A lone alanine, offering only a methyl group from the side of a helix, lies amid the larger side chains of this site on arsenate reductase from Rhodocytophaga. The binder facing it is a nanobody. All structures and outcomes here come from computation, not measurement.

The target sequence: MDFNKDTVLIIYKGNSRSDKEGYGYASALKPHVHDIDVTKEPLTSTQIKEIADKLGVDVEALVDKESDIYKEEYTGMSFDASNWLNILSQKPGLLRTPIIFDGENGHIFESGRDVIKYGTTQKGM

The starting nanobody: QVQLQESGGGLVQPGGSLRLSCAASGSTISNYAVGWYRQVPGKERELVATINVGGGTWFADSARGRFTISRGNAKNTVYLQMNNLKPEDTAVYYCWSIRAGYFSSVTWGQGTQVTVSS

Folding the sequences together gives this model.
């Protein structure tokens, strides 16, 4: 993936109303948008690792531990990064979304509506 | 230092139309991305539409095909045209703006009430 300064990169679930709202806010920031709907084109393990590295977080931080899939299948389990990469590439529903990059500056949002608040919380309203 | 004032809300029958205005002062709105959200008391706010500085638009599924968003740069204003209004469109509508290319300095309007009665 290309994390260039001229493009907003938006990683989201196209079947999520919350994520589509986040898309709406993020896509307003710049005319050039690169979007990835993970429900249609799941991320590879390599892409997921690249995202984690650019965010400066462990791969496990990308896991949505509030999702039904996690609660039903993975609660209380511990895996290394390699295993989580494999799991996330197979089950996009486990990925925390939306993830939005403005160049090198990336963030994971708990809700799409929080995307508009990002600048105000960083700068103070 | 942009300031935003919404207008154009009111009472309308189902199937009717309204045009909301987001008038900017203190700066030129064409340098900003602009959008609209709506709020029903006791419910979560909903992003309805956005327009970026390049003219690209986005609409929520609930608005797509019924609403349009446009710039009137000569009047320093952004418009939300709402057609085929339904009772579920009843809300306070707020515009907001952010300078293009930054996650900073979001400005919010004061809101305008839209009521679709019947």
């Amino acid at each position: 993936m290309d994390f260039n300064k001229d493009t907003v990169l938006i990683i989201y679930k196209g079947n999520s109303r919350s994520d589509k709202e986040g898309y709406g806010y993020a896509s307003a920031l710049k005319p050039h948008v690169h979007d990835i709907d993970v429900t249609k084109e799941p991320l590879t393990s390599t892409q997921i690792k690249e995202i984690a590295d650019k965010l400066g977080v462990d791969v496990e931080a990308l896991v949505d531990k509030e999702s039904d899939i996690y609660k039903e299948e993975y609660t209380g389990m511990s895996f290394d990064a390699s295993n989580w990469l494999n799991i996330l590439s197979q089950k996009p529903g486990l990925l925390r979304t939306p993830i939005i990059f403005d160049g090198e500056n990336g963030h994971i949002f708990e809700s799409g509506r929080d995307v508009i608040k990002y600048g105000t919380t960083q700068k103070g309203m | 230092q942009v300031q935003l004032q919404e207008s154009g809300g009111g009472l309308v029958q189902p199937g009717g139309s309204l045009r909301l205005s987001c008038a900017a002062s203190g700066s030129t709105i064409s340098n900003y991305a602009v959008g609209w959200y709506r709020q029903v008391p006791g419910k979560e706010r909903e992003l309805v539409a956005t327009i970026n500085v390049g003219g690209g638009t986005w609409f929520a599924d609930s608005a797509r095909g019924r609403f349009t968003i446009s710039r009137g740069n000569a009047k320093n204003t952004v418009y939300l045209q709402m057609n085929n209004l339904k009772p579920e469109d009843t809300a306070v509508y707020y515009c907001w703006s952010i300078r293009a290319g930054y996650f900073s300095s979001v400005t919010w309007g004061q809101g305008t009430q839209v009521t679709v009665s019947s």

Numbering runs sequentially along each chain, not by an antibody scheme. That alanine is the target's Ala28, initially touched by the binder's Ala33, Thr50 and Asn52. The binder's CDR3 meets target residues Tyr25, Leu29 and Ile116, while its framework forms salt bridges with Arg17, Lys20 and Arg113.

What does I51F do, placing an aromatic ring at a CDR2 position that has no lasting contact with the target? The mutant scores below the starting design. Phe51 finds no steady partner either, so the contacts do not explain the loss.

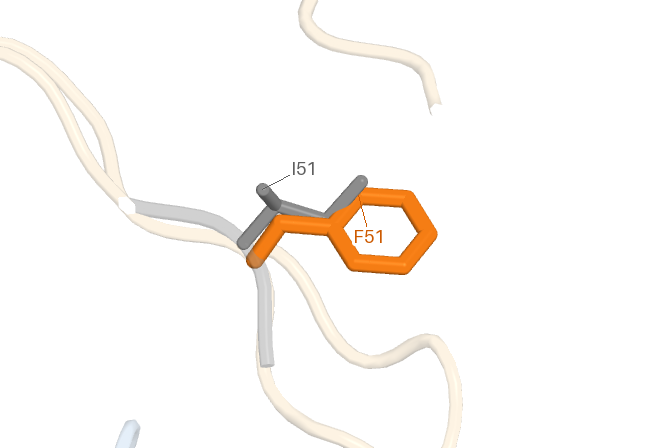
I51F, with the old side chain gray and the new one orange; target residues, blue in other close-ups, are too distant to appear. Dashes in these pictures mark polar contacts in a single prediction; some don't hold up in repeat predictions, and the text doesn't count them.

Asn52, next along CDR2, rests against the target's Ala28, so what follows when N52S shortens it? The modelled interaction is essentially unchanged. Ser52 still touches Ala28. Elsewhere, binder Phe103 gains target Asp102, while binder Thr50 and Val106 let go of Ala28 and Thr120 respectively, shifts that may offset one another.

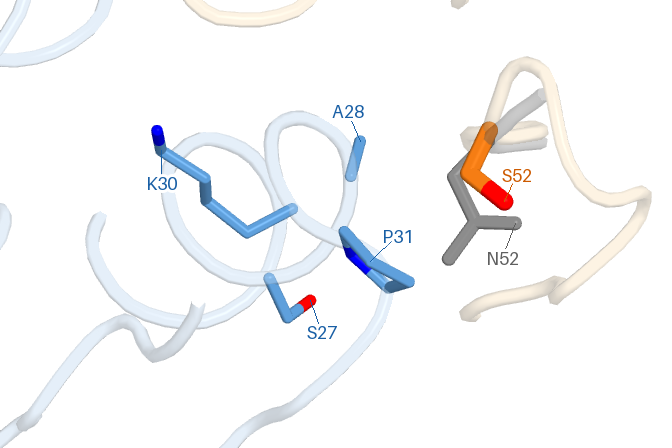
N52S beside the target's Ser27, Ala28, Lys30 and Pro31.

How about Y102V, which replaces a CDR3 tyrosine that only grazes the target's Leu29? It scores level with the start. Val102 makes no persistent contact, which suggests that the tyrosine has little to lose.

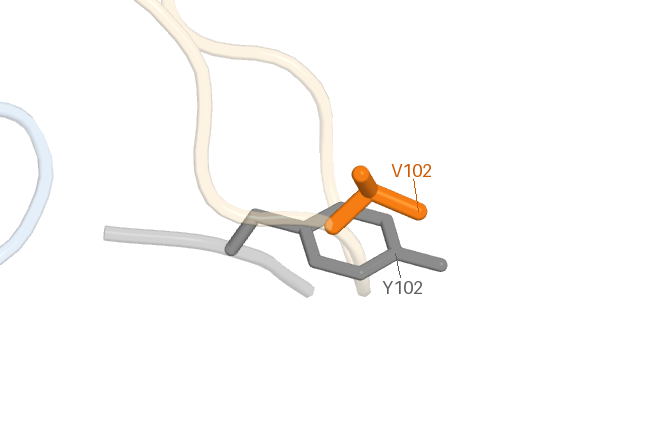
Y102V, with no target residue near enough to draw.

What if N52I sets a hydrocarbon against the target's Ala28 in place of the asparagine? This mutant underperforms severely in silico, and no reliable bound arrangement emerges. A branched, nonpolar side chain may fit poorly beside the target's polar backbone.

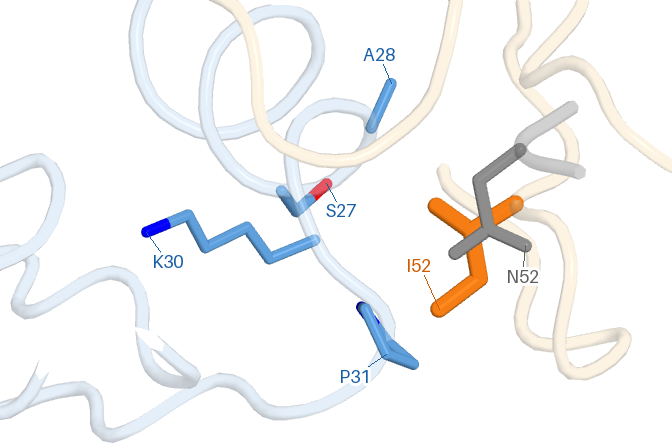
N52I with target residues Ser27, Ala28, Lys30 and Pro31.

And N52Q, which keeps the amide next to the target's Ala28 but adds a carbon to its reach? The modelled interaction gets weaker, so the starting design stays. Gln52 retains Ala28 and hydrogen-bonds to the backbone of target Ser27 and Lys30, while binder Phe103 picks up Asp102. Added contacts need not pay off: the longer chain may cost more to fit and immobilize than they return.

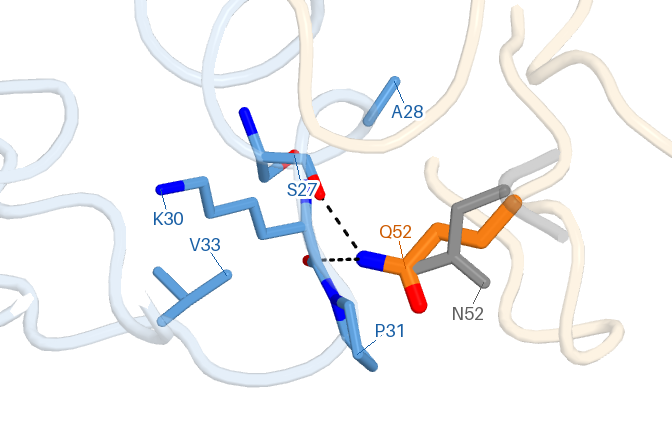
N52Q among the target's Ser27, Ala28, Lys30, Pro31 and Val33.

What comes of Y102W, enlarging the CDR3 ring that skims the target's Leu29? It outperforms the start in silico and becomes the best design so far. Trp102 lies against target Leu29, Ile100, Asp102, Phe109 and Tyr118, with a backbone hydrogen bond to Asp102. The indole probably fills a largely hydrophobic patch that neither tyrosine nor valine engages well.

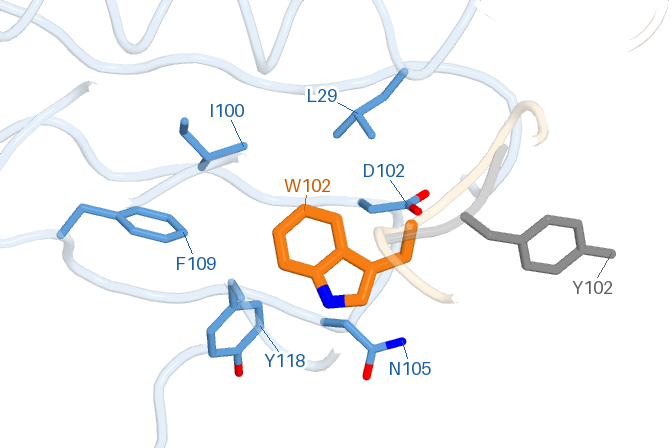
Y102W with the target's Leu29, Ile100, Asp102, Asn105, Phe109 and Tyr118.

With Trp102 in place, what does G54N do to a CDR2 glycine that just brushes the target's Pro31? The modelled interaction gets stronger, and the substitution is kept. Asn54 sits against Pro31 and hydrogen-bonds to its backbone, plausibly steadying the loop. Binder Trp102 also gains His107 and Phe103 gains Gln122, while Thr50 loses Ala28, so the benefit may not be purely local.

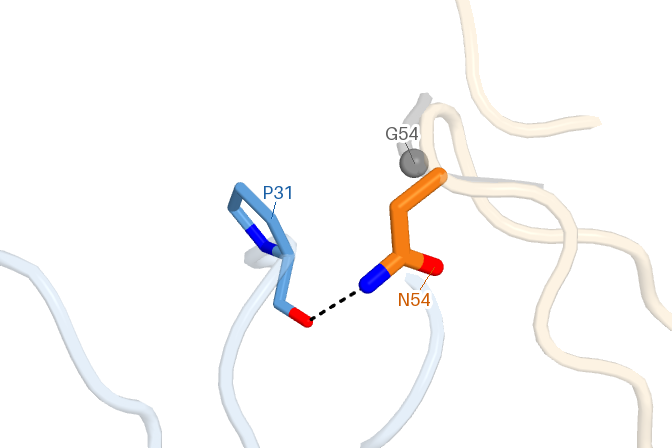
G54N next to the target's Pro31.

Ala33 in CDR1 presses on the target's Ala28; what happens when A33G removes its methyl group? The mutant scores above the best design so far and replaces it. Gly33 hardly meets Ala28, but binder Thr50 regains that residue and hydrogen-bonds to target Ser27 and the backbone of Gly24. Binder Phe103 loses Gln122. Removing the methyl probably lets the helix settle closer to CDR2.

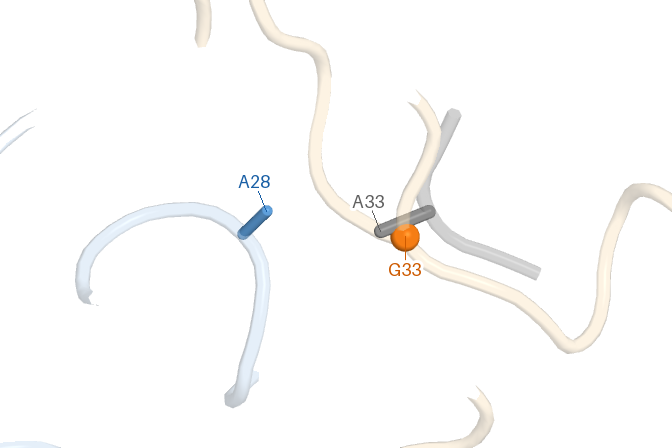
A33G facing the target's Ala28.

The binder now carries Gly33, Asn54 and Trp102, so how does it take I51V, trimming a residue in marginal contact with target Ala28? The score holds about steady, and Ile51 stays. Val51 is just as marginal, consistent with a side chain that does little at the interface.

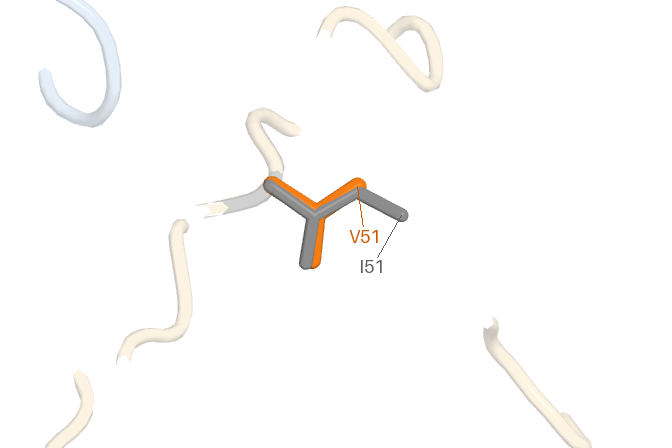
I51V, with no target residue within drawing range.

What does F103Y bring, adding a hydroxyl to the CDR3 ring that lies on the target's Gly119? The mutant performs much the same in silico and is not kept. Tyr103 holds Gly119 and reaches Asn105. Binder Gln1 also meets target Lys123, and binder Val106 pairs its backbone with that of Thr121. These additions may be too peripheral to matter.

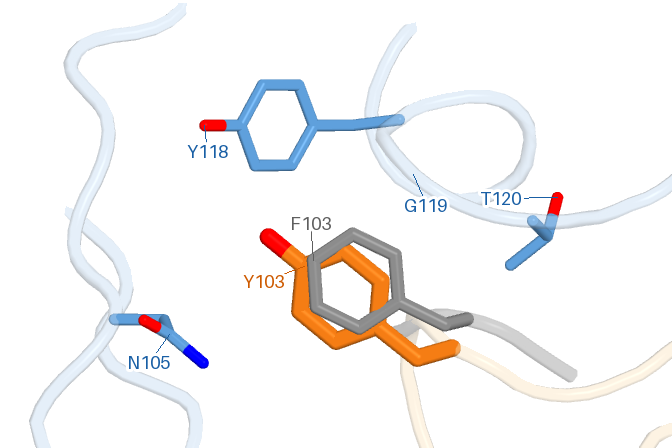
F103Y near target residues Asn105, Tyr118, Gly119 and Thr120.

Gly33 scarcely touches the target's Ala28, so what if G33L puts a hydrophobic side chain there? It scores far below the best design so far. The binder can no longer be placed with confidence. If even alanine is less favorable than glycine, leucine probably crowds the helix away.

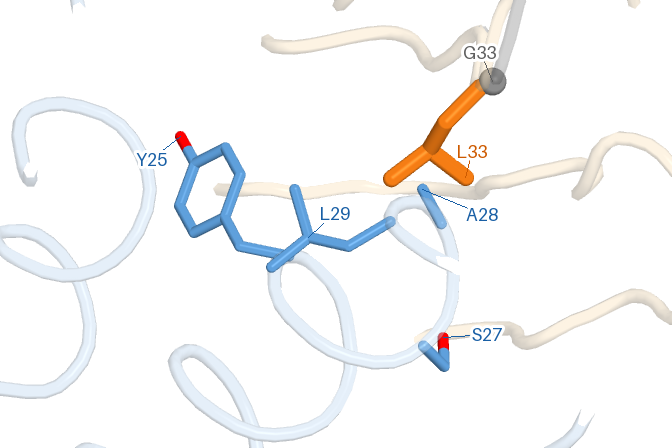
G33L laid onto the earlier design's pose, with the target's Tyr25, Ser27, Ala28 and Leu29.

How does G101S fare, at a CDR3 glycine whose backbone hydrogen-bonds to that of target Leu29? The modelled interaction is about as strong as before, and glycine stays. Ser101 loses that bond and only brushes Leu29 and Asp102, while binder Thr50 loses its bond to Ser27. A new backbone hydrogen bond between binder Ala100 and target Lys30 may compensate.

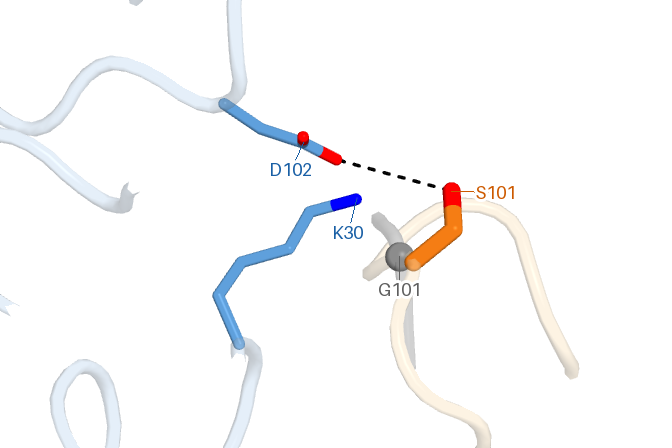
G101S beside the target's Lys30 and Asp102.

What about G33N, a polar side chain where the glycine just reaches target Ala28? The mutant underperforms by a wide margin in silico, with no dependable pose. Since asparagine and leucine both fare poorly, size is a likelier cause than polarity.

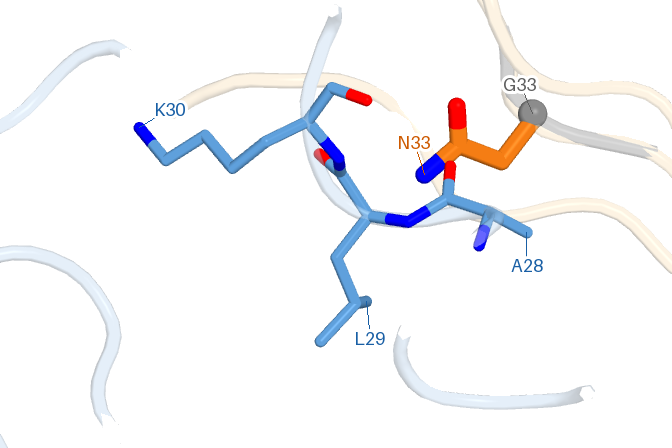
G33N laid onto the earlier design's pose, with the target's Ala28, Leu29 and Lys30.

Asn54 touches the target's Pro31 and bonds to its backbone; what does N54Y make of that spot? The modelled interaction gets much weaker. Tyr54 still lies on Pro31, but the hydrogen bond is gone. Binder Val53 also leaves Pro31, and Trp102 loses both Phe109 and its bond to Asp102. The bulky ring may shift the binder enough to disturb CDR3.

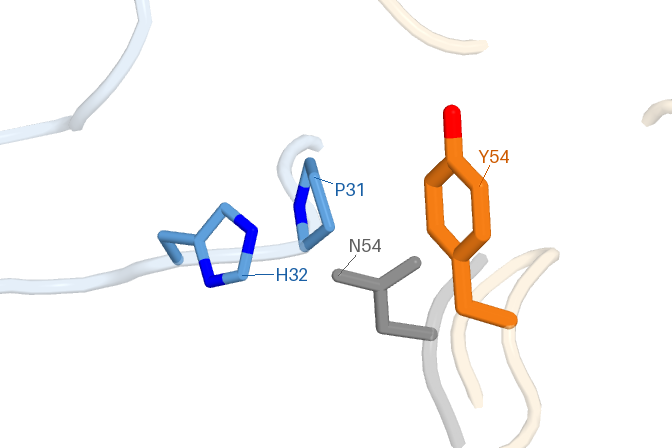
N54Y with the target's Pro31 and His32.

And if N54G takes that same asparagine off the target's Pro31, restoring the original glycine? The mutant roughly ties with the best design so far, which keeps Asn54. Gly54 makes only glancing contact with Pro31. The asparagine's earlier advantage does not reappear, perhaps because its bond matters less once Gly33 is present.

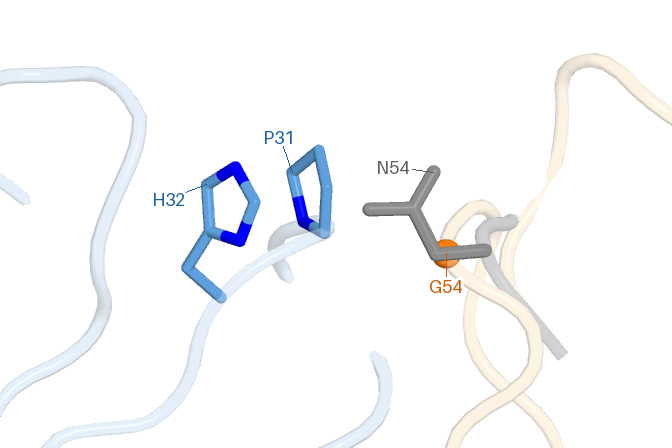
N54G alongside the target's Pro31 and His32.

Asn52 by now hydrogen-bonds to the backbone of target Ser27 and Lys30 as well as touching Ala28, so what does N52K do? It scores far below the best design so far, and no trustworthy pose is found. A long, charged side chain probably cannot fit a snug polar niche that, in the starting design, accepts serine but disfavors glutamine and isoleucine.

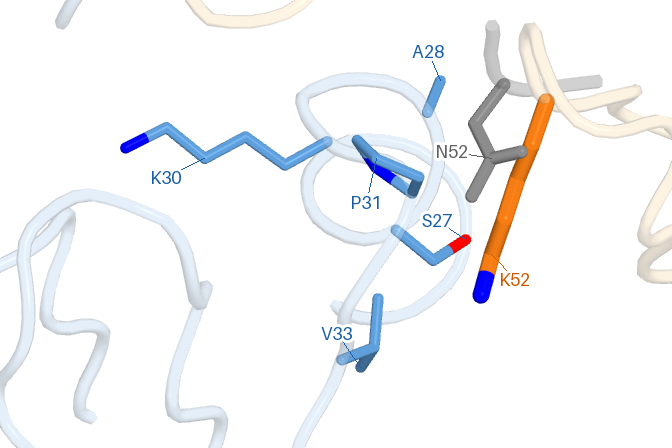
N52K amid target residues Ser27, Ala28, Lys30, Pro31 and Val33.

The best design overall combines A33G, G54N and Y102W, and scores far above the start. Its sequence: QVQLQESGGGLVQPGGSLRLSCAASGSTISNYGVGWYRQVPGKERELVATINVNGGTWFADSARGRFTISRGNAKNTVYLQMNNLKPEDTAVYYCWSIRAGWFSSVTWGQGTQVTVSS

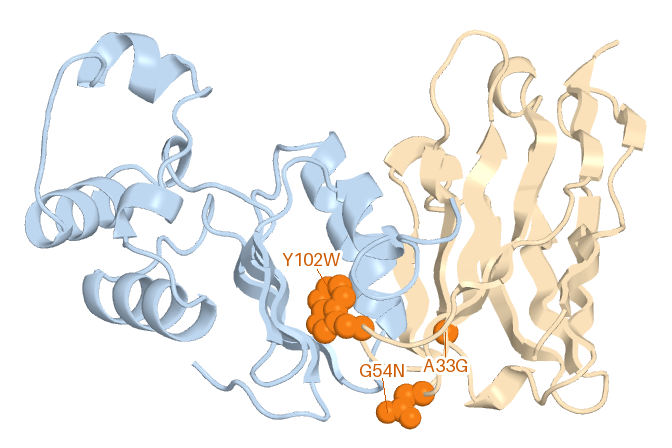
The final complex, with the target pale blue, the binder pale orange and the side chains that differ from the start as orange spheres.

What, then, does this target want from a binder? The predictions favor room around its Ala28: glycine at binder position 33 and a short polar residue at 52, with Thr50 bonding to the helix. They favor tryptophan at 102, covering the patch around target Leu29, Ile100, Phe109 and Tyr118. At 54, asparagine suits the target's Pro31, though glycine does about as well alongside Gly33.

The modelled interface also rests on binder residues that no mutant tests. Leu47, Trp58, Trp96, Ile98 and Trp108 supply hydrophobic packing, while Glu44 and Asp61 pair with the target's Arg113 and Lys20. The substitutions I51V, G101S and F103Y make little difference. The predictions disfavor bulk at 33, long or branched nonpolar side chains at 52, phenylalanine at 51 and tyrosine at 54.